# Redesigning a minibinder against adenylyl-sulfate kinase

The target is adenylyl-sulfate kinase from Malvoideae, an enzyme of sulfate assimilation; the sequence shown may be one domain of it. The binder is a 72-residue minibinder. All structures here are computed models, and every gain, loss or lack of change reported below is likewise a calculation, not a measurement.

Target sequence: MIVLLFFLIATNGKATNIVWHKSSVGKVHRQEVLQQKGCVIWITGLSGSGKSTLACALCQALYSRGKLAYILDGDNVRHGLNRDLSFKAEDRAENIRRIGEVAKLFADAGIICIASVLSPYRKDRDACRSLLPEGDFIEVLLVLMIRMNHP

Starting design: MSNYKLYELQIGNMRLLEIVRVDENGKPKNNRIVIIPIGRIEEDPSGKLTAKELDKSVISKEEVDRLLKELD

The predicted pose of the binder on its target:
């Protein structure tokens, strides 16, 4: 019994088939190099709401201000990283999950990642939000211009 | 119930209305915002810049509350 307990404590092996590797150069250092803060701007909205148009306009405005930004398009990734995914419900959710993980990596690199993706379910967006520190995930609901009636 | 502010901003030639929740001190609680395109900056043949904008008075408090609820 004591030997088994010692083995569990000493190896810590149950926790780690995969070990988290760390570097002395972290996000703060990369942001110092880039002279900007990395974050995710997650644009959601109905199909045809203009998400890609807003993403492109935002990216251009950031570039004009000397900021490094990258657009992560939910359809474009299906030509490469996500080429294995269908349009079934579970694969659409997996597409969003993978885009969230990539966006996290860009933000950790100090880059402003603009995610333009159809993501109608709050649970999927909240899962992506939870990958980043508080304040580093900016969720944007894009609403088409409509004429609103007075009540 | 909901405290919010409206900000006008421009990205490229797009005029946008930004709706954001605010805390009890009136400071923006960001991380979740609503963007409504309200117009464009246009350059006429003479090079003069003009703007076409939606009348913001048509955006009712009830519609704002509904949009913010969709973010919650």
């Amino acid at each position: 019994m004591i030997v088994l307990l010692f083995f569990l404590i000493a190896t810590n092996g149950k926790a780690t088939n995969i070990v988290w590797h760390k570097s002395s150069v972290g996000k703060v250092h990369r942001q110092e190099v880039l002279q900007q803060k990395g974050c995710v701007i997650w644009i959601t909205g109905l199909s045809g709401s203009g998400k890609s148009t807003l993403a492109c306009a935002l990216c251009q405005a950031l570039y004009s201000r000397g900021k490094l930004a990258y657009i992560l398009d939910g359809d474009n990734v299906r030509h490469g990283l996500n080429r294995d995914l269908s349009f079934k419900a579970e694969d659409r959710a997996e597409n969003i999950r993978r885009i969230g993980e990539v966006a996290k990596l860009f933000a950790d690199a100090g880059i402003i990642c603009i995610a333009s993706v159809l993501s109608p379910y709050r649970k999927d967006r909240d899962a992506c939000r939870s990958l980043l520190p508080e304040g580093d995930f900016i969720e944007v609901l894009l609403v088409l211009m409509i004429r609103m009636n007075h009540p | 119930m909901s405290n919010y502010k409206l900000y006008e901003l421009q990205i490229g030639n797009m005029r946008l209305l930004e709706i954001v929740r605010v805390d009890e001190n009136g400071k923006p609680k960001n991380n979740r915002i609503v963007i409504i395109p309200i117009g464009r900056i246009e350059e006429d043949p003479s090079g003069k810049l003009t703007a076409k904008e939606l009348d913001k008075s048509v955006i009712s408090k009830e519609e704002v509350d509904r949009l913010l609820k969709e973010l919650d």

In the starting model, the binder's third strand lies along the target strand that runs from Phe137 to Leu144. Binder residues Asn31, Ile33 and Ile35 pair with it backbone to backbone, while Ile33, Val34, Ile35 and Pro37 rest side chains on its nonpolar residues. Arg32 sits in a charged patch, near target Arg122, Asp126, Arg129 and Glu139. On one flank, binder Ile11 and Met14 meet the target helix carrying Leu54, Ala57 and Leu58. On the other, the binder's C-terminal helix places Leu67 on Val143 and Leu71 on Leu141. Each round below changes the template, meaning the best design so far.

## 1. Round 1: p.Asp72Glu

Asp72 is the binder's last residue, and its backbone hydrogen-bonded to target Arg122. The mutation p.Asp72Glu lengthened the side chain by one carbon and kept the negative charge.

The variant scored level with the template, which stayed as it was. Glu72 kept the backbone bond to Arg122, and neighboring Glu70 gained a salt bridge with Arg125 while coming close to the like-charged Glu139. With charge conserved at the chain end, a small effect is unsurprising.

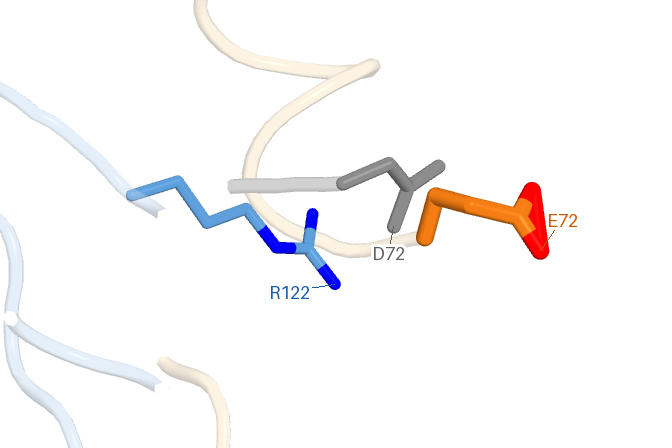
Close-up of p.Asp72Glu near target Arg122, with the old side chain in gray, the new one in orange and the target's residues in blue. These views use one predicted model apiece and draw its polar contacts as dashes; a bond that most other predictions lack is treated as absent in the text.

## 2. Round 2: p.Met14Asn, p.Asn31Met and p.Arg32Asn

Three mutations came together. Met14 lay against target Leu54. Asn31 made backbone bonds to Arg129 and Glu139. Arg32 formed salt bridges with Asp126 and Glu139, despite having Arg122 and Arg129 close by.

By the model, the triple variant was neither more nor less likely to bind, and the template was kept. The binder shifted in its pose. Asn14 had only slight contact with Thr53 and Ala57, Met31 settled against Gly135 and Ile138, and Asn32 hydrogen-bonded to Arg129. The new nonpolar contact of Met31 may have offset the lost salt bridges, but the three effects cannot be separated.

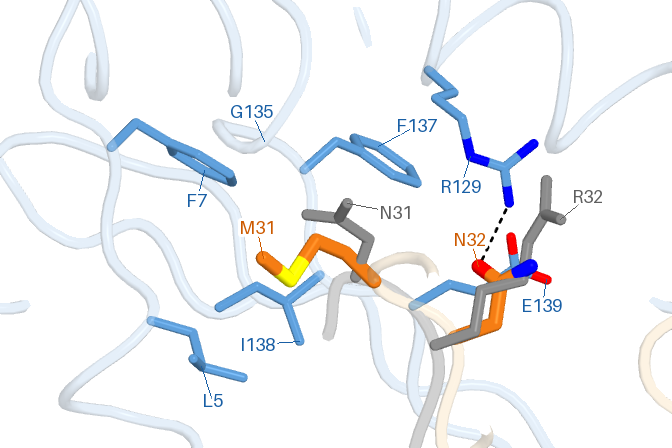
Close-up of p.Asn31Met and p.Arg32Asn, with target residues including Arg129, Gly135, Ile138 and Glu139.

## 3. Round 3: p.Leu71Asp

Leu71, on the C-terminal helix, rested on target Leu141. The mutation p.Leu71Asp put a short, charged side chain there.

The variant scored below the template, which was retained. Asp71 kept only a passing contact with Arg122, and the contacts of Arg32 with Arg129, Ile33 with Val140 and Val34 with Leu141 disappeared. A likely reason is that a charged group cannot replace leucine's nonpolar contact with Leu141.

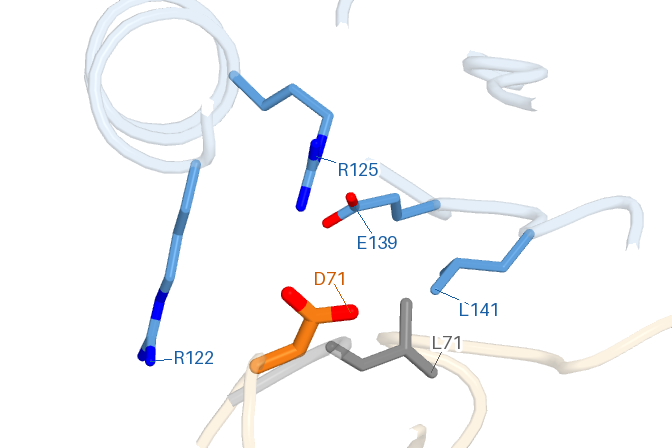
Close-up of p.Leu71Asp, with target Arg122, Arg125, Glu139 and Leu141.

## 4. Round 4: p.Val34Glu

Val34, in the middle of the pairing strand, also sat on target Leu141. Here p.Val34Glu replaced a compact nonpolar side chain with a longer, negatively charged one.

This mutation is expected to reduce affinity, so the template did not change. The pose moved, Glu34 only grazed Leu141, and Ile33 lost its contact with Val140. Leu49 did gain contacts with Ala61 and Arg65, evidently without making up the difference. The probable cause is a charge placed against a greasy surface.

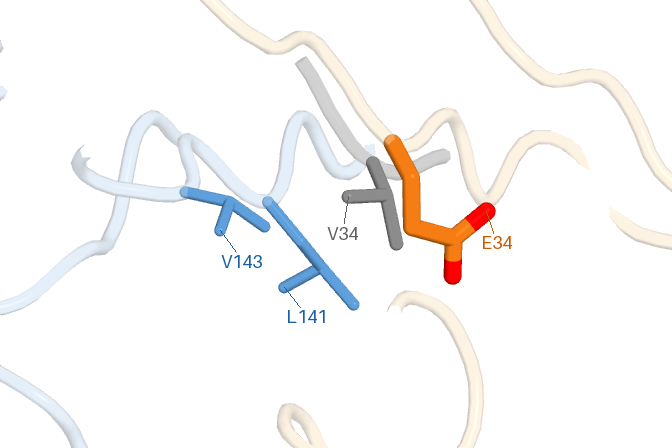
Close-up of p.Val34Glu, with target Leu141 and Val143.

## 5. Round 5: p.Ile33Ala, p.Ile36Val and p.Val58Ala

This round trimmed three nonpolar residues. Ile33 paired with Glu139 and Leu141 through its backbone and covered Val140 with its side chain. Ile36 touched Met145, and Val58, in a loop, had slight contact with Met148 and His150.

The combination scored above the template and became the new one. Ala33 kept both backbone pairings but lost the Val140 contact. Val36 now reached Val143, Met145 and Ile146, Ala58 paired with Asn149 through its backbone, and Val34 moved onto Val143. Smaller side chains may have let the strand settle more closely, though which mutation mattered is unknown.

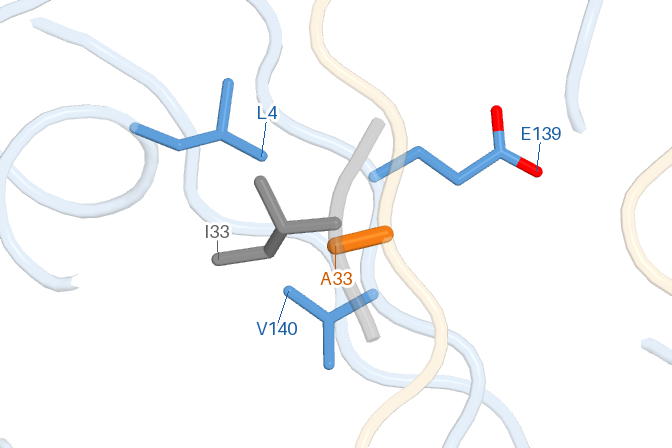
Close-up of p.Ile33Ala, with target Leu4, Glu139 and Val140.

## 6. Round 6: p.Glu70Gln

Glu70, on the C-terminal helix, had only light contact with target Arg125 and Leu141. The mutation p.Glu70Gln removed its charge and almost nothing else.

No change in affinity is expected, and the template stood. Gln70 touched the same two residues and Val143, all lightly. Elsewhere, Ser46 gained a hydrogen bond to Gln60 while Ile59 lost its contact with Ile146. A side chain so loosely engaged probably has little to lose with its charge.

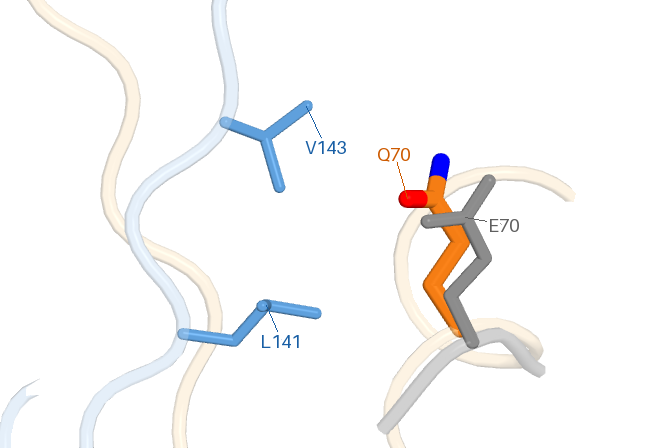
Close-up of p.Glu70Gln, with target Leu141 and Val143.

## 7. Round 7: p.Pro37Val

Pro37, late in the pairing strand, lay on target Leu142. Valine is also nonpolar, but it lacks the ring that restricts proline's backbone.

By the model, this variant was less likely to bind than the template, which was kept. Val37 did pair with Val143 through its backbone, yet its side chain moved to Leu144 and the pose shifted. Contacts from Arg32 to Glu139, Val34 to Val143 and Val36 to Ile146 were lost. The extra pairing perhaps cost more than it returned in this setting.

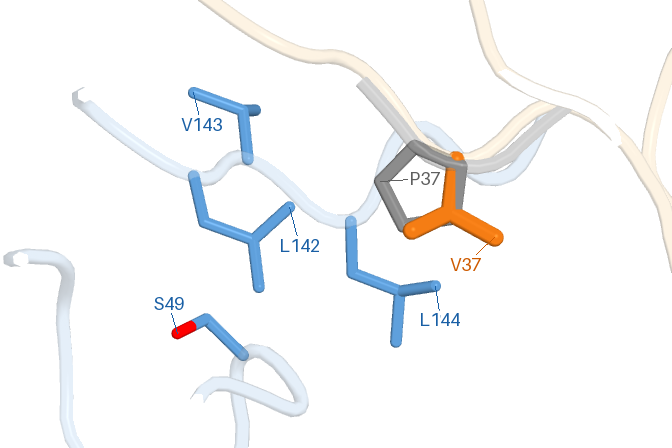
Close-up of p.Pro37Val, with target Ser49, Leu142, Val143 and Leu144.

## 8. Round 8: p.Glu18Lys, p.Val34Asp and p.Ala58Arg

Three mutations again arrived at once. Glu18, on the second strand, lightly touched target Ile2 and Leu4. Val34 rested on Val143, and Ala58 paired with Asn149 through its backbone.

The variant scored far below the template, which remained in place. The model could not place the binder reliably, so there are no new contacts to interpret. Aspartate at position 34 would again set a negative charge against nonpolar residues, a plausible contributor, but the blame cannot be divided among the three.

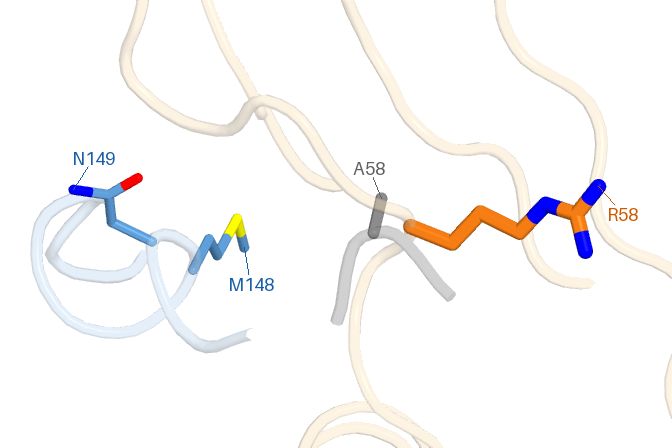
Close-up of p.Ala58Arg, with target Met148 and Asn149.

## 9. Round 9: p.Asp72Glu

The mutation from the first round was tried again on the newer template, where Asp72 still made its backbone bond to target Arg122.

Once more the score was essentially unmoved, and the template was not replaced. This time Glu72 had only loose contact with Arg122 and the backbone bond was gone. Since the negative charge remained near Arg122, its attraction may have been largely preserved.

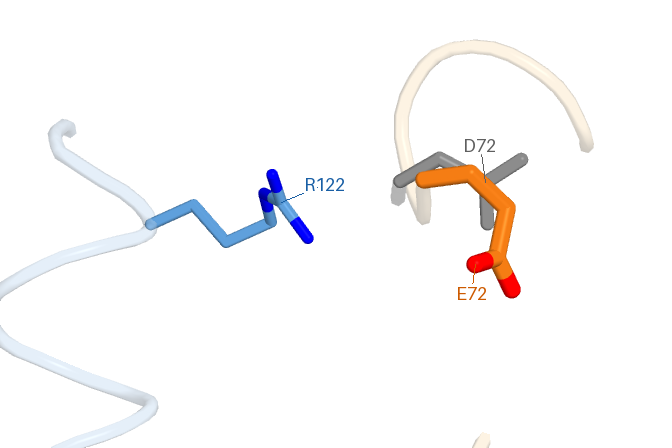
Close-up of p.Asp72Glu on the newer template, with target Arg122.

## 10. Round 10: p.Tyr7Val

Tyr7, on the first strand, made slight contact with target Met1. The mutation p.Tyr7Val exchanged a large aromatic side chain for a small one.

The variant is expected to reduce affinity, and the template was left alone. Val7 had no lasting contact with the target. The pose shifted, Met14 came away from Thr53, and Leu49 lost both its backbone bond to Arg65 and its side-chain contact there. Losing the ring's bulk may have disturbed the binder's placement, since Tyr7 itself touched so little.

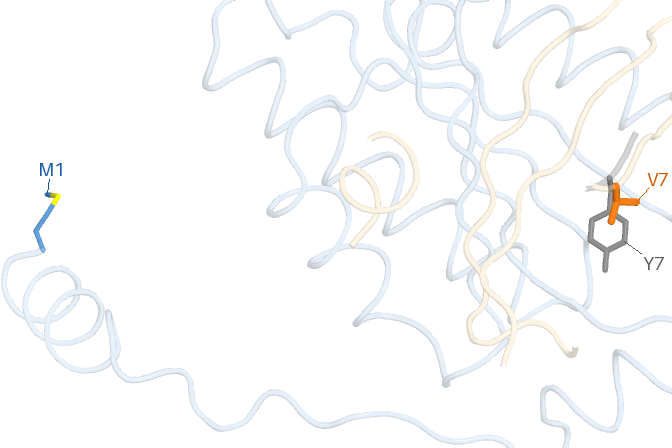
Close-up of p.Tyr7Val, with target Met1.

## 11. Round 11: p.Ile35Tyr

Ile35, at the center of the pairing strand, lay against target Leu5, Val140 and Leu142, and its backbone paired with Leu141 and Val143. The mutation p.Ile35Tyr introduced a larger, aromatic side chain with a polar hydroxyl.

This single mutation scored above the template and became part of it. Tyr35 kept both backbone pairings and the contact with Val140, and added one with Leu54, while those with Leu5 and Leu142 fell away. The larger ring probably helps by reaching the nonpolar helix residue Leu54.

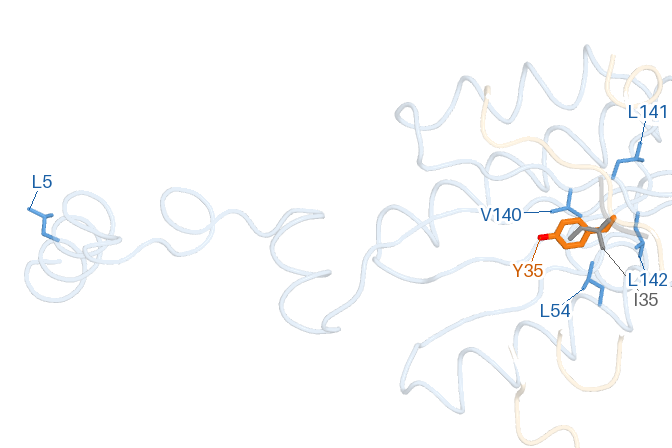
Close-up of p.Ile35Tyr, with target Leu5, Leu54, Val140, Leu141 and Leu142.

## 12. Round 12: p.Ile38Thr

Ile38, near the end of the pairing strand, leaned on target Met148. Threonine is smaller and carries a hydroxyl.

The model put this variant on a par with the template, which carried on unchanged. Thr38 only brushed Met148, and no other contact changed. The lost nonpolar contact seems to have been worth little.

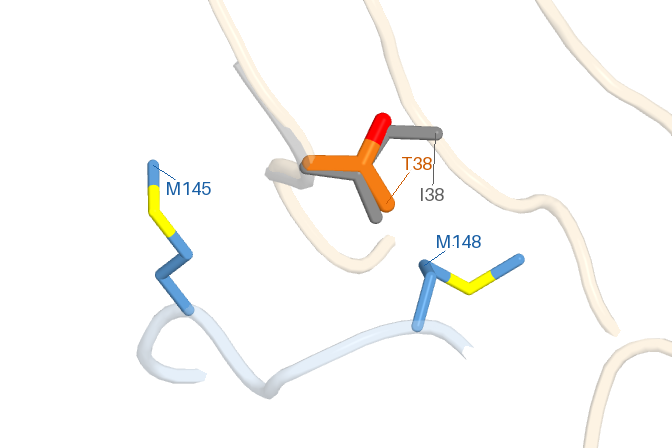
Close-up of p.Ile38Thr, with target Met145 and Met148.

## 13. Round 13: p.Ala33Ile and p.Ile38Val

One mutation restored the original isoleucine at position 33, where Ala33 paired with target Glu139 and Leu141 through its backbone. The other shortened Ile38, which still touched Met148.

The pair left the predicted affinity about where it was, and the template kept Ala33 and Ile38. Ile33 retained both backbone pairings, whereas Val38 had no lasting contact. Position 33 may depend mostly on its backbone, although a companion mutation could be masking an effect.

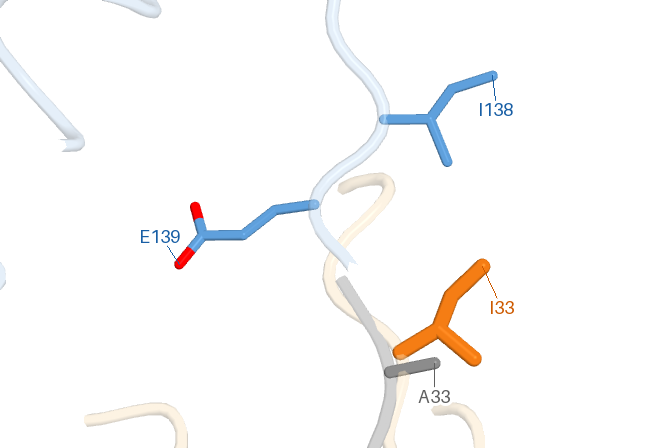
Close-up of p.Ala33Ile, with target Ile138 and Glu139.

## 14. Round 14: p.Ile59Phe

Ile59, in a loop, lightly touched target Ile146 and Asn149. The mutation p.Ile59Phe added aromatic bulk.

By the model it was less likely to bind, so the template was not updated. Phe59 did find a firm contact with Met148, but Tyr35 lost its contact with Leu54. The larger ring may have gained locally at the expense of the strand's center.

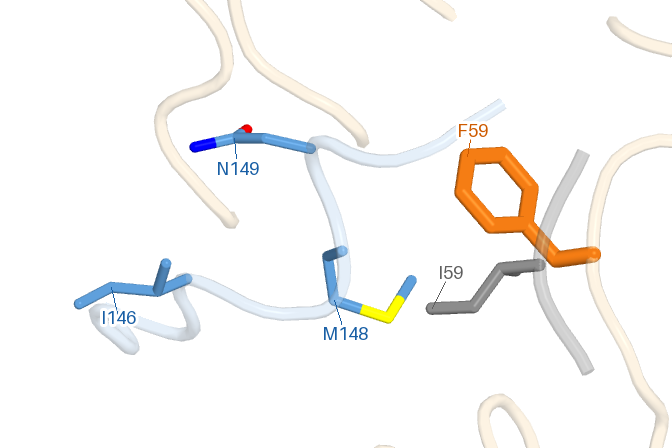
Close-up of p.Ile59Phe, with target Ile146, Met148 and Asn149.

## 15. Round 15: p.Arg32Glu

Arg32 bridged to target Asp126 and Glu139 and touched Arg129, with Arg122 also near. The mutation p.Arg32Glu reversed its charge.

The variant scored below the template, which was kept. Glu32 formed salt bridges with Arg122 and Arg129 but now sat close to the like-charged Glu139, and Tyr35 again lost Leu54. Each charge finds both partners and rivals here, so the contacts alone do not settle why arginine did better.

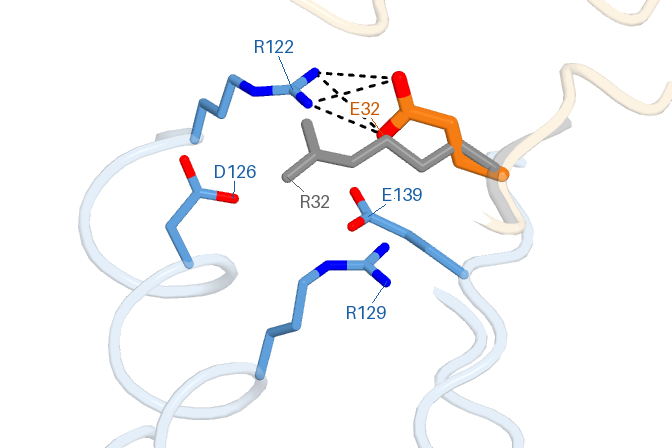
Close-up of p.Arg32Glu, with target Arg122, Asp126, Arg129 and Glu139.

## 16. Round 16: p.Glu70Arg

Glu70 now had light contact with target Arg125, Leu141 and Val143. The mutation p.Glu70Arg reversed its charge.

The result was indistinguishable from the template, which stayed in use. Arg70 touched the same residues and Leu46, still lightly. Ile59 regained Ile146, and the side chain of Glu63 hydrogen-bonded to the backbone of Arg147. As with glutamine, the loose contact probably explains the tolerance.

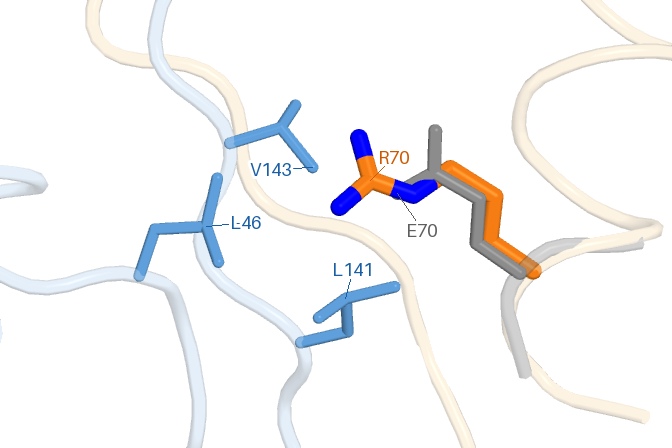
Close-up of p.Glu70Arg, with target Leu46, Leu141 and Val143.

## 17. Round 17: p.Pro37Val and p.Ser46Pro

Valine returned at position 37, where Pro37 rested on target Leu142, now alongside Tyr35 and a second mutation. Ser46, in a loop, just touched Ser64.

Together they are expected to enhance affinity, and both entered the template. Val37 stayed on Leu142 and paired with Val143 and Met145 through its backbone. Pro46 lightly touched Gln60, Glu18 gained Ile2, and Leu49 gained Phe6, while Val34 let go of Val143. The added pairing is a likely contributor, but neither mutation was tested alone on this template.

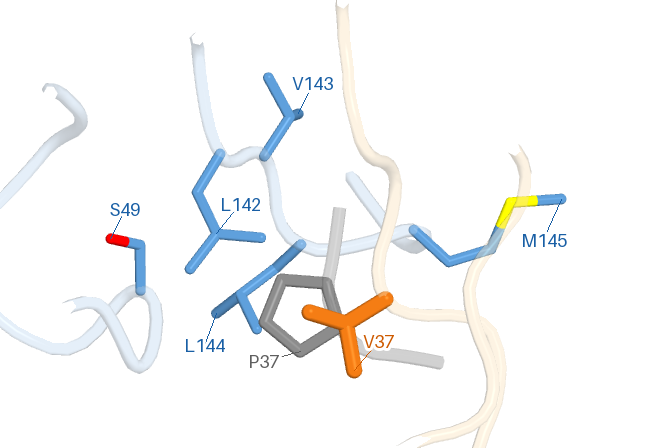
Close-up of p.Pro37Val, with target Ser49, Leu142, Val143, Leu144 and Met145.

## 18. Round 18: p.Leu71Phe

Leu71 rested on target Leu141, with its backbone bonded to Arg125. The mutation p.Leu71Phe kept the position nonpolar but made it larger and aromatic.

The score held steady, and the template kept leucine. Phe71 retained the backbone bond and spread over Glu139, Val140 and Leu141. The wider contact brought no predicted benefit, and the contacts do not show why.

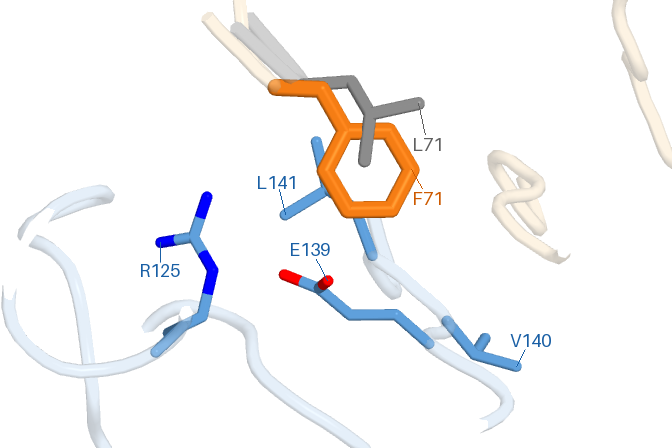
Close-up of p.Leu71Phe, with target Arg125, Glu139, Val140 and Leu141.

## The final design

The best design is therefore the template from round 17, with p.Ile33Ala, p.Ile35Tyr, p.Ile36Val, p.Pro37Val, p.Ser46Pro and p.Val58Ala. It scored far above the start, and the model is confident of its interface.

Final design: MSNYKLYELQIGNMRLLEIVRVDENGKPKNNRAVYVVIGRIEEDPPGKLTAKELDKSAISKEEVDRLLKELD

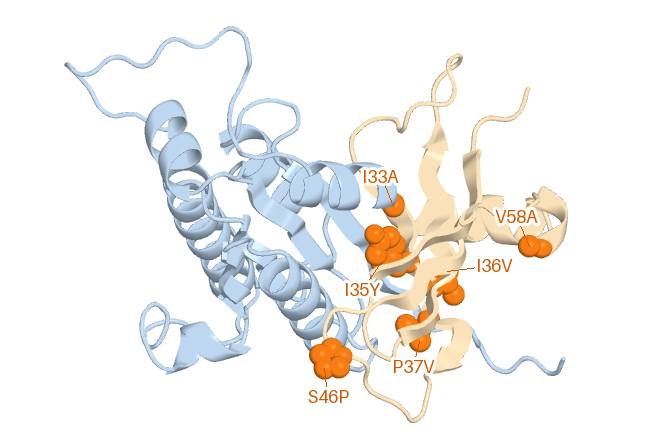
The whole final complex, with the target in pale blue, the binder in pale orange and the side chains that differ from the start as orange spheres.

## What this target wants from a binder

The predictions favor a binder strand that pairs with the target's 137 to 144 strand and presents mainly nonpolar side chains. Binder positions 31, 33, 35 and 37 carry that pairing. Position 35 gives the clearest lesson: tyrosine outdid isoleucine on its own, while reaching Leu54. Position 33 seems to need its backbone more than its bulk, since alanine and isoleucine both served, though always with companions. Valine at 37 did worse alone on an earlier template and better later beside p.Ser46Pro, so its value appears to depend on context.

Position 34 should stay nonpolar: glutamate hurt, and aspartate was part of the worst combination. Position 71 wants a nonpolar side chain, leucine or phenylalanine, and not aspartate. At 32, arginine is favored over glutamate; asparagine was neutral, but only in a group. Tyrosine at 7 and isoleucine at 59 are worth keeping over the valine and phenylalanine tried there.

Positions 38, 70 and 72 tolerated what was tried, so they offer room for other aims. Around them, the final model also relies on Ile11 and Met14 against the Leu54 helix, Leu49 on Phe6 and Ala61, and Leu67 on Val143. Above all, avoid acidic side chains facing Leu141 and Val143, and be wary of bulk that pulls Tyr35 away from Leu54.